The target is a DUF306 domain-containing protein from Flavobacteriales. Its site spans a helical stretch, several strands and nearby loops, mixing hydrophobic and charged side chains.

Target sequence: MPDKNPSIQRQWMLVSLDGFSRDQLIAHKAEINLTGKMEKGKIQGSAYMGCNQMSFTSEFKNGGTLKISKGVSTMKACQDMHLETSFQKEFETMTKYTVEGHFLTLSDDQGNTMKFVAADWD

Starting antibody Fv: VH: QVQLVQSGAEVKKPGSSVKVSCKASGYTFTIRLIHWVRQAPGQGLEWMGIILPVLSMTYYNQRFKGRVTITADESTSTAYMELSSLRSEDTAVYYCARSKLINYYLDYWGQGTLVTVSS VL: DIVMTQTPLSLSVTPGQPASISCRSSQSLQNYLGNTDLHWYLQKPGQSPQLLIYKASNRASGVPDRFSGSGSGTDFTLKISRVEAEDVGVYYCMQSTQAPPTFGQGTKLEIK

In silico complex, binder last:
């Protein structure tokens, strides 16, 4: 099992999610963080969609298969939680990924996608 | 090194529009946020909006929604801010500034563009 | 919007003496990674603002070590241990925790 995946283990800004404009994504500073250590092929990650910090475990397998397991979340109440709620529901259903340079795309079996750009791109 | 060079001062009549340019050099333009911030005479700083050039992703301060449009031309490494329906209270120095994608501290600023709105 | 309140609004300081500027936010500025998205800028007379301190306590490149930032949550301080003539200008704090980013009203520092 590799103990690093540098193309994945980055901080990722969410730039596309169905039902949300680019304005809404950037306004919420929507992102996931995959810079954590990889252990037994799994990365402990976190996500932020404008209110709560959410944790998860992820496994990015060779061949483009992805498994995401929900962790814990903070429990703040915020004025606009629609993005966070929608993200949580869709994120756990993602089963595939592609990385093309500095772009990460997640997709489910129904063709729904989430797209990210690497926040450390320089 | 990193440089943001803005277009020259403008005098405008109320009701017209102004378009200020911000030419970037010394870094990869497409992957950094360009912010626009203004300063009325003798006043503080007011954030107007941002663009991420590679995706043309924008976000505007709702105070200006409907009047401000931010665009970018990747081929010339230039960002633009257009403010429409100008009023006398829009008289200000307009700055562009750069940040990283997630960390919104403004590490480099343009020299500023004075826009004067008078009858 | 997060409101940023600076005190004092004006300072007059003898060269060589310390200065301290406060910035208070209407909400916590700690982000989800535990970092604080509070930044300080100096606008010298006739110039554009320049970054001094980012993420509450990190000095930007080229900023002398007599400048230091501290604080967390809602209360932040910029300190100048020994004010020099070149430090004259207006100091602004800015939060970037929530859109829209917002600035304090500014603190004008003058030499006596």
């Amino acid at each position: 099992m590799p103990d690093k995946n540098p193309s994945i283990q980055r901080q990722w800004m969410l730039v596309s999610l169905d039902g949300f404009s680019r304005d809404q994504l950037i306004a919420h500073k929507a992102e996931i963080n995959l810079t954590g250590k990889m252990e037994k092929g799994k990365i402990q990650g976190s996500a932020y969609m404008g209110c709560n910090q959410m944790s998860f475990t992820s496994e990015f397998k060779n061949g483009g298969t992805l498994k995401i397991s929900k962790g814990v979340s903070t429990m703040k109440a915020c004025q606009d939680m629609h993005l966070e709620t929608s993200f949580q529901k869709e994120f756990e259903t993602m089963t595939k990924y592609t990385v093309e340079g500095h772009f990460l795309t997640l997709s489910d079996d129904q063709g729904n996608t989430m797209k990210f750009v690497a926040a450390d791109w320089d | 090194q990193v440089q943001l060079v803005q277009s020259g001062a403008e005098v405008k009549k109320p009701g017209s529009s102004v378009k200020v340019s911000c030419k970037a050099s010394g870094y990869t333009f497409t992957i950094r946020l360009i912010h626009w911030v203004r300063q009325a005479p003798g006043q503080g700083l007011e954030w107007m909006g941002i663009i991420l050039p590679v995706l043309s992703m924008t976000y505007y301060n709702q105070r200006f929604k409907g009047r401000v449009t931010i665009t970018a031309d990747e081929s010339t490494s230039t960002a633009y801010m257009e403010l429409s329906s100008l009023r006398s209270e829009d008289t200000a120095v307009y700055y562009c500034a750069r940040s990283k994608l997630i960390n919104y501290y403004l590490d480099y600023w343009g020299q500023g563009t004075l826009v004067t709105v008078s009858s | 919007d997060i409101v940023m309140t600076q005190t004092p609004l004006s300072l007059s300081v003898t060269p060589g003496q310390p200065a301290s500027i406060s910035c208070r936010s209407s909400q916590s500025l700690q982000n989800y990674l535990g970092n604080t998205d509070l930044h300080w800028y100096l606008q010298k007379p006739g110039q554009s603002p320049q970054l001094l301190i980012y993420k509450a306590s990190n000095r930007a490149s080229g900023v002398p070590d007599r400048f230091s930032g501290s604080g967390s949550g809602t209360d932040f301080t910029l300190k100048i241990s020994r004010v020099e003539a070149e430090d004259v200008g207006v100091y602004y704090c800015m939060q970037s925790t929530q859109a829209p980013p917002t600035f304090g009203q500014g603190t004008k520092l003058e030499i006596k």

Numbering is sequential along each chain; antibody residues are marked heavy or light, and all others are the target's. Every structure and binding effect described here is computed rather than measured.

## Mutant 1

How does heavy p.Leu55Val/p.Tyr59Glu compare with the starting design, the first incumbent?

Prediction: It comes out behind. In the incumbent, heavy Leu55 rests on Val15 and makes a backbone hydrogen bond with Arg22, while heavy Tyr59 covers helix residues Asp23, Ile26 and Ala27. The mutant has no reliable pose. Valine may reach too little, or glutamate may repel Asp23, but the effects cannot be separated.

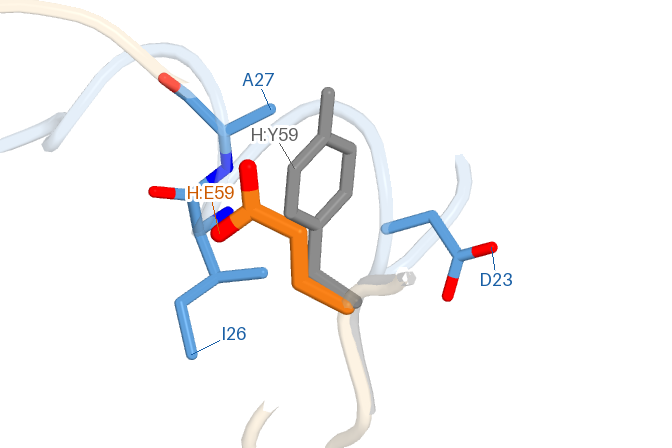
Heavy p.Tyr59Glu overlaid on the incumbent's pose near Asp23, Ile26 and Ala27, with the old side chain gray, the new orange and target residues blue. Each close-up shows one of several predicted models, with close polar atoms joined by dashes; only those that persist from model to model count as bonds in the text.

## Mutant 2

What does light p.Tyr32His do?

Prediction: The mutant falls behind. Light Tyr32 hydrogen-bonds to Glu31 and lies against Glu31, Tyr48 and Gln53. The smaller histidine may cover this patch less well, though the complex is too uncertain to tell.

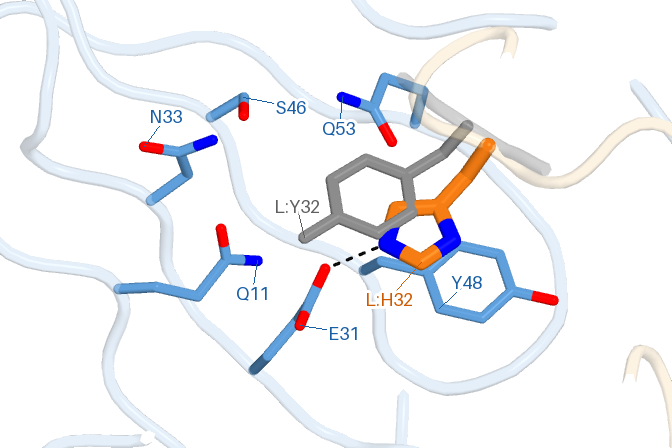
Light p.Tyr32His with target Glu31, Tyr48 and Gln53.

## Mutant 3

How does heavy p.Tyr104Val/light p.Tyr32Met fare?

Prediction: This pair also comes out behind, with no dependable pose. Heavy Tyr104 only grazes Ile26 and Lys29, whereas light Tyr32 supplies a ring and a hydrogen-bond donor for Glu31. Methionine's side chain offers neither, a plausible cost, although either replacement could be responsible.

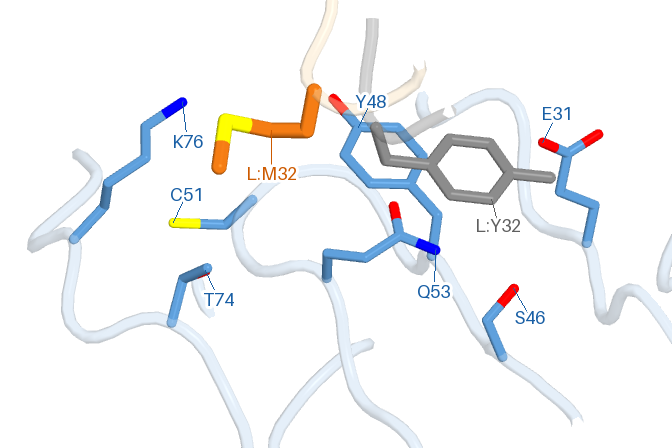
Light p.Tyr32Met with target Glu31, Tyr48 and Gln53.

## Mutant 4

What follows from heavy p.Ile31Phe?

Prediction: It comes out ahead and becomes the incumbent. Heavy Ile31, in CDR-H1, touches Trp121 and Asp122. Phenylalanine keeps Trp121 and trades Asp122 for His102, Phe103 and Val117, while heavy Leu55 also gains contact with Phe103. The larger ring probably suits this aromatic, largely hydrophobic patch.

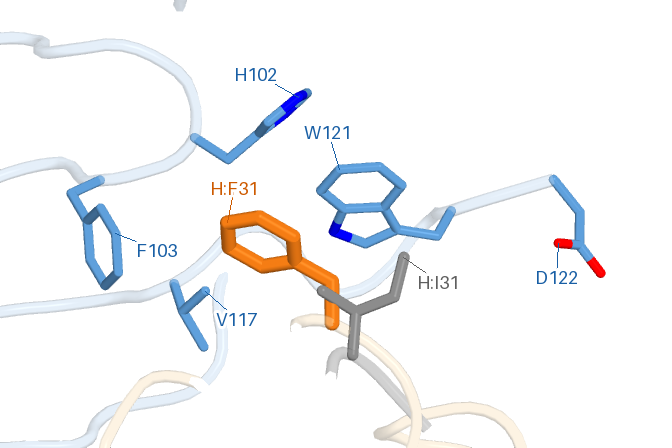
Heavy p.Ile31Phe among target His102, Phe103, Val117 and Trp121.

## Mutant 5

With heavy Phe31 in place, how does light p.Tyr32His compare?

Prediction: The two finish about level, and the incumbent stays. Histidine preserves the Glu31 hydrogen bond and Tyr48 contact but loses packing against Glu31 and Gln53. The same replacement trails in mutant 2, so heavy Phe31 may steady the complex enough to tolerate it.

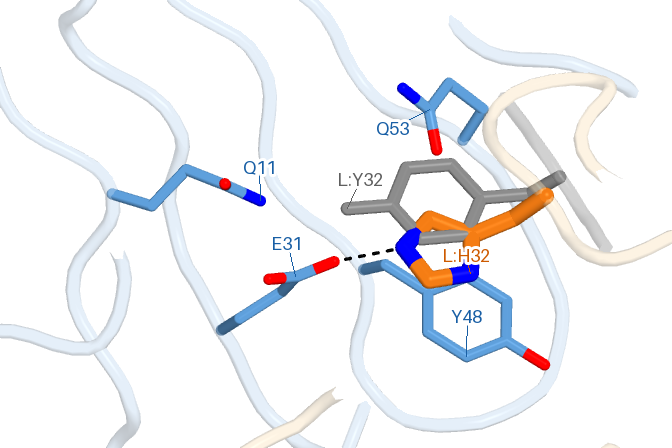
Light p.Tyr32His beside target Gln11, Glu31, Tyr48 and Gln53.

## Mutant 6

Where does heavy p.Leu52Trp land?

Prediction: Far behind the incumbent. Heavy Leu52, in CDR-H2, just brushes Val117, and the mutant cannot be placed with confidence. Sparse contact need not mean spare room: the bulky indole may crowd the target's strands or neighbouring antibody loops.

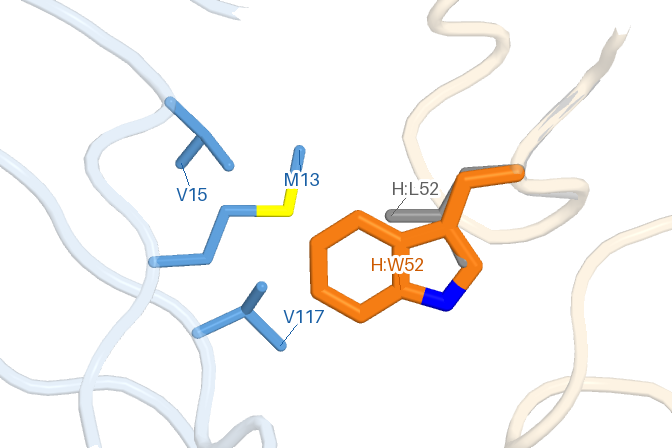
Heavy p.Leu52Trp overlaid on the incumbent's pose near Met13, Val15 and Val117.

## Mutant 7

What is the effect of light p.Tyr32Ile?

Prediction: The mutant comes out far behind, and its pose is unresolved. Isoleucine's branched side chain cannot reproduce tyrosine's hydrogen bond to Glu31, and probably fits against Tyr48 less well than a flat ring.

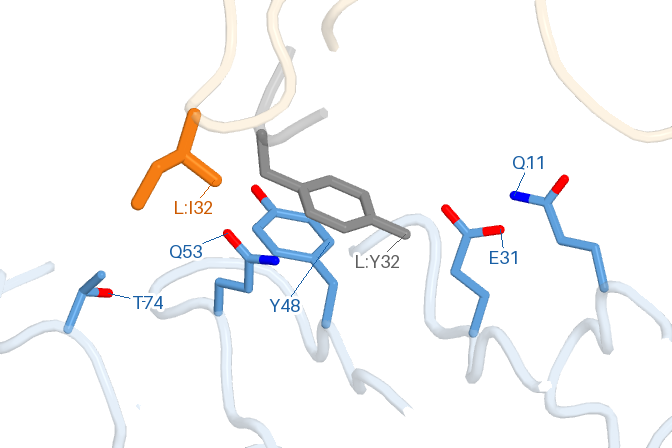
Light p.Tyr32Ile overlaid on the incumbent's pose near Glu31, Tyr48 and Gln53.

## Mutant 8

And light p.Tyr32Glu?

Prediction: It too finishes far behind. No trustworthy pose emerges, but glutamate would remove the ring beside Tyr48 and bring a negative charge toward Glu31. Polarity alone seems insufficient here.

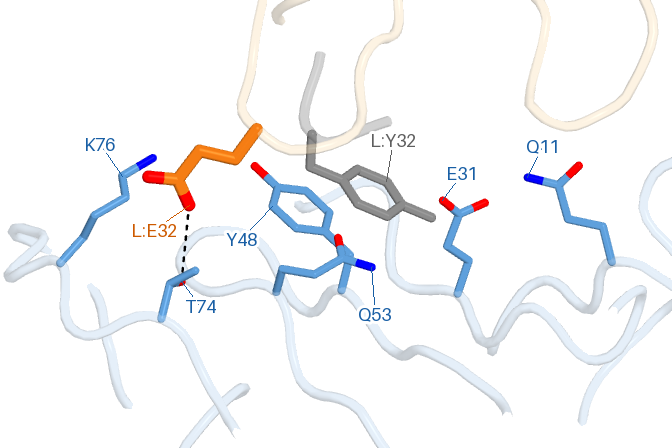
Light p.Tyr32Glu with target Glu31, Tyr48 and Gln53.

## Mutant 9

How does heavy p.Phe31Leu/p.Leu55Trp perform?

Prediction: The pair drops far behind, without a credible pose. Leucine removes the ring that meets His102, Phe103, Val117 and Trp121. Tryptophan may overfill heavy Leu55's place among Val15, Arg22 and Phe103. Either or both could account for the loss.

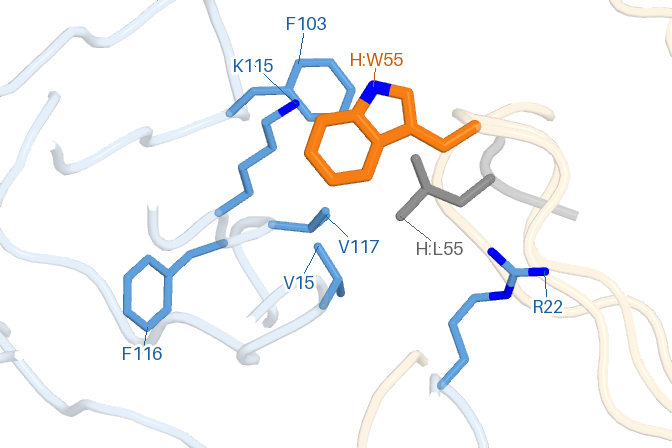
Heavy p.Leu55Trp with target Val15, Arg22 and Phe103.

## Mutant 10

What happens with heavy p.Leu101Ile?

Prediction: The mutant moves ahead and is carried forward. This CDR-H3 position keeps its contacts with Met13 and Ala119 and loses Val117, so the contacts do not explain the gain. Branching closer to the backbone might favor the loop's bound shape.

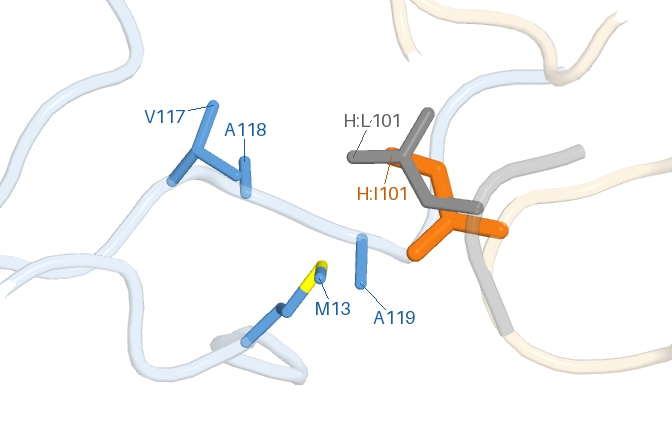
Heavy p.Leu101Ile near target Met13, Val117 and Ala119.

## Mutant 11

How does the reverse swap next door, heavy p.Ile102Leu, fare?

Prediction: It comes out ahead and takes over as incumbent. Heavy Ile102 meets Gln11 and Ala119; leucine retains these and adds Met13, Lys29 and Glu31. Since the side chains are isomers, the benefit probably comes from shape, with leucine's outer fork covering more of the surface.

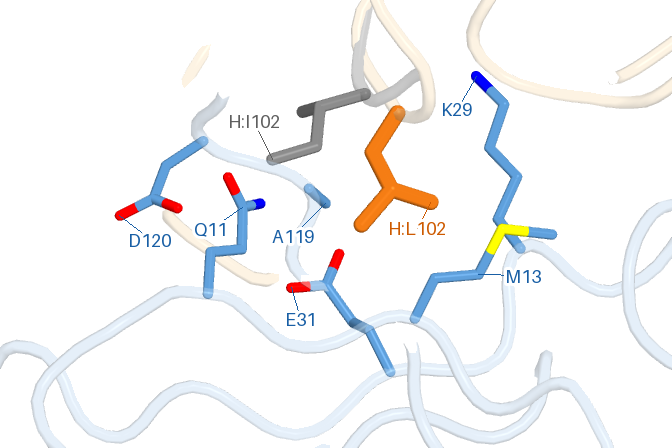
Heavy p.Ile102Leu among target Gln11, Met13, Lys29, Glu31 and Ala119.

## Mutant 12

What does heavy p.Arg32His/light p.Thr97Leu yield?

Prediction: Together they come out ahead, and both are kept. Heavy Arg32's salt bridge with Asp122 gives way to faint histidine contact with Trp121 and Asp122. Light position 97 only skims Lys29, before and after. These contacts leave the improvement unexplained, and neither replacement can be credited alone.

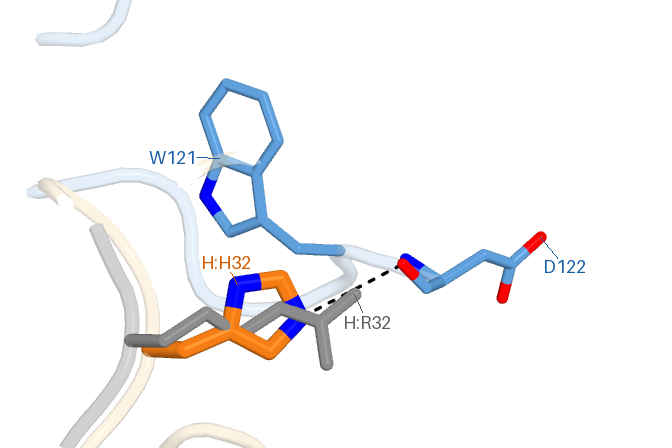
Heavy p.Arg32His beside target Trp121 and Asp122.

## Mutant 13

Where does heavy p.Lys100Arg stand?

Prediction: Roughly level, so lysine stays. In the incumbent, heavy Lys100 forms a salt bridge with Asp122, and arginine does likewise. Either positive side chain appears to serve.

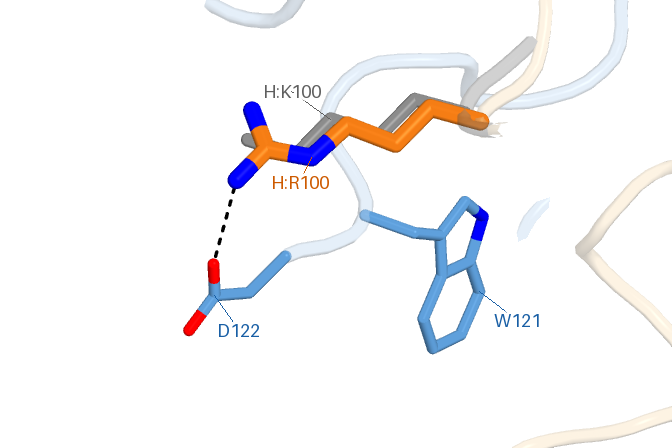
Heavy p.Lys100Arg beside target Trp121 and Asp122.

## Mutant 14

How does heavy p.Tyr104Trp/light p.Tyr32His compare?

Prediction: This mutant pulls ahead and replaces the incumbent. Heavy Tyr104 lies against Lys29; tryptophan also reaches Ile26, and light Ala99 gains contact with Ala27. Light His32 keeps the Glu31 hydrogen bond and Tyr48 contact while shedding packing on Glu31 and Gln53. Broader coverage of the helix is a plausible explanation, but tryptophan is never tested alone, so the gain belongs to the pair.

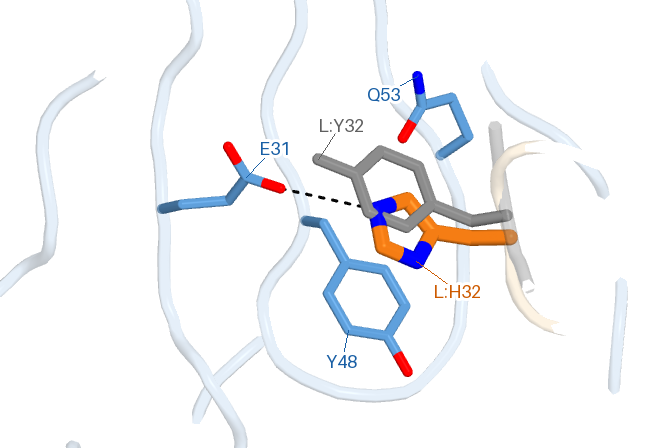
Light p.Tyr32His near target Glu31, Tyr48 and Gln53.

## What the predictions favor

Mutant 14 is the best design overall, far ahead of the start in the prediction, with a confidently modelled interface. It carries heavy p.Ile31Phe/p.Arg32His/p.Leu101Ile/p.Ile102Leu/p.Tyr104Trp and light p.Tyr32His/p.Thr97Leu.

Final sequence: VH: QVQLVQSGAEVKKPGSSVKVSCKASGYTFTFHLIHWVRQAPGQGLEWMGIILPVLSMTYYNQRFKGRVTITADESTSTAYMELSSLRSEDTAVYYCARSKILNWYLDYWGQGTLVTVSS VL: DIVMTQTPLSLSVTPGQPASISCRSSQSLQNHLGNTDLHWYLQKPGQSPQLLIYKASNRASGVPDRFSGSGSGTDFTLKISRVEAEDVGVYYCMQSLQAPPTFGQGTKLEIK

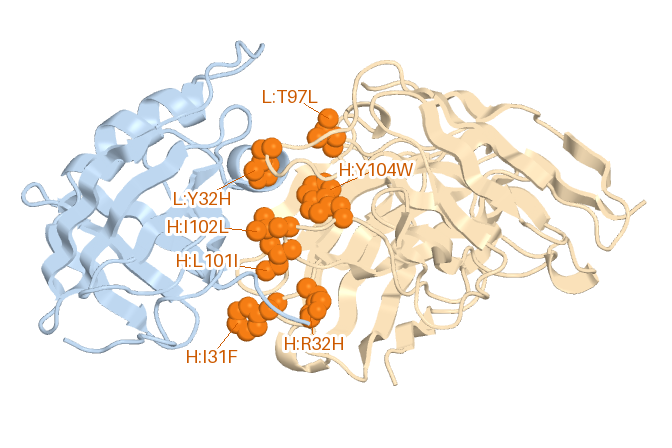
The whole final complex, with the target pale blue, the antibody pale orange and side chains that differ from the start as orange spheres.

The predictions favor a hydrophobic centre supplied by the heavy chain. Heavy position 31 is best served by an aromatic ring against His102, Val117 and Trp121. Around Met13 and Ala119, aliphatic shape matters, with heavy Ile101 and Leu102 preferred. Heavy Leu55 and Met57 cover Val15, while heavy Ile50, Tyr59 and Trp104 line the helix.

At the polar edges, light position 32 favors a ring that can hydrogen-bond to Glu31: tyrosine or, in a supportive background, histidine. Near Asp122, heavy position 100 accepts lysine or arginine, and heavy position 32 need not form a salt bridge; its histidine ends up hydrogen-bonded to that residue's backbone.

The predictions argue against aliphatic or acidic residues at light position 32 and tryptophan at heavy position 52. Resizing heavy Leu55 or placing an acid at heavy position 59 also looks risky, though that evidence comes only from paired replacements.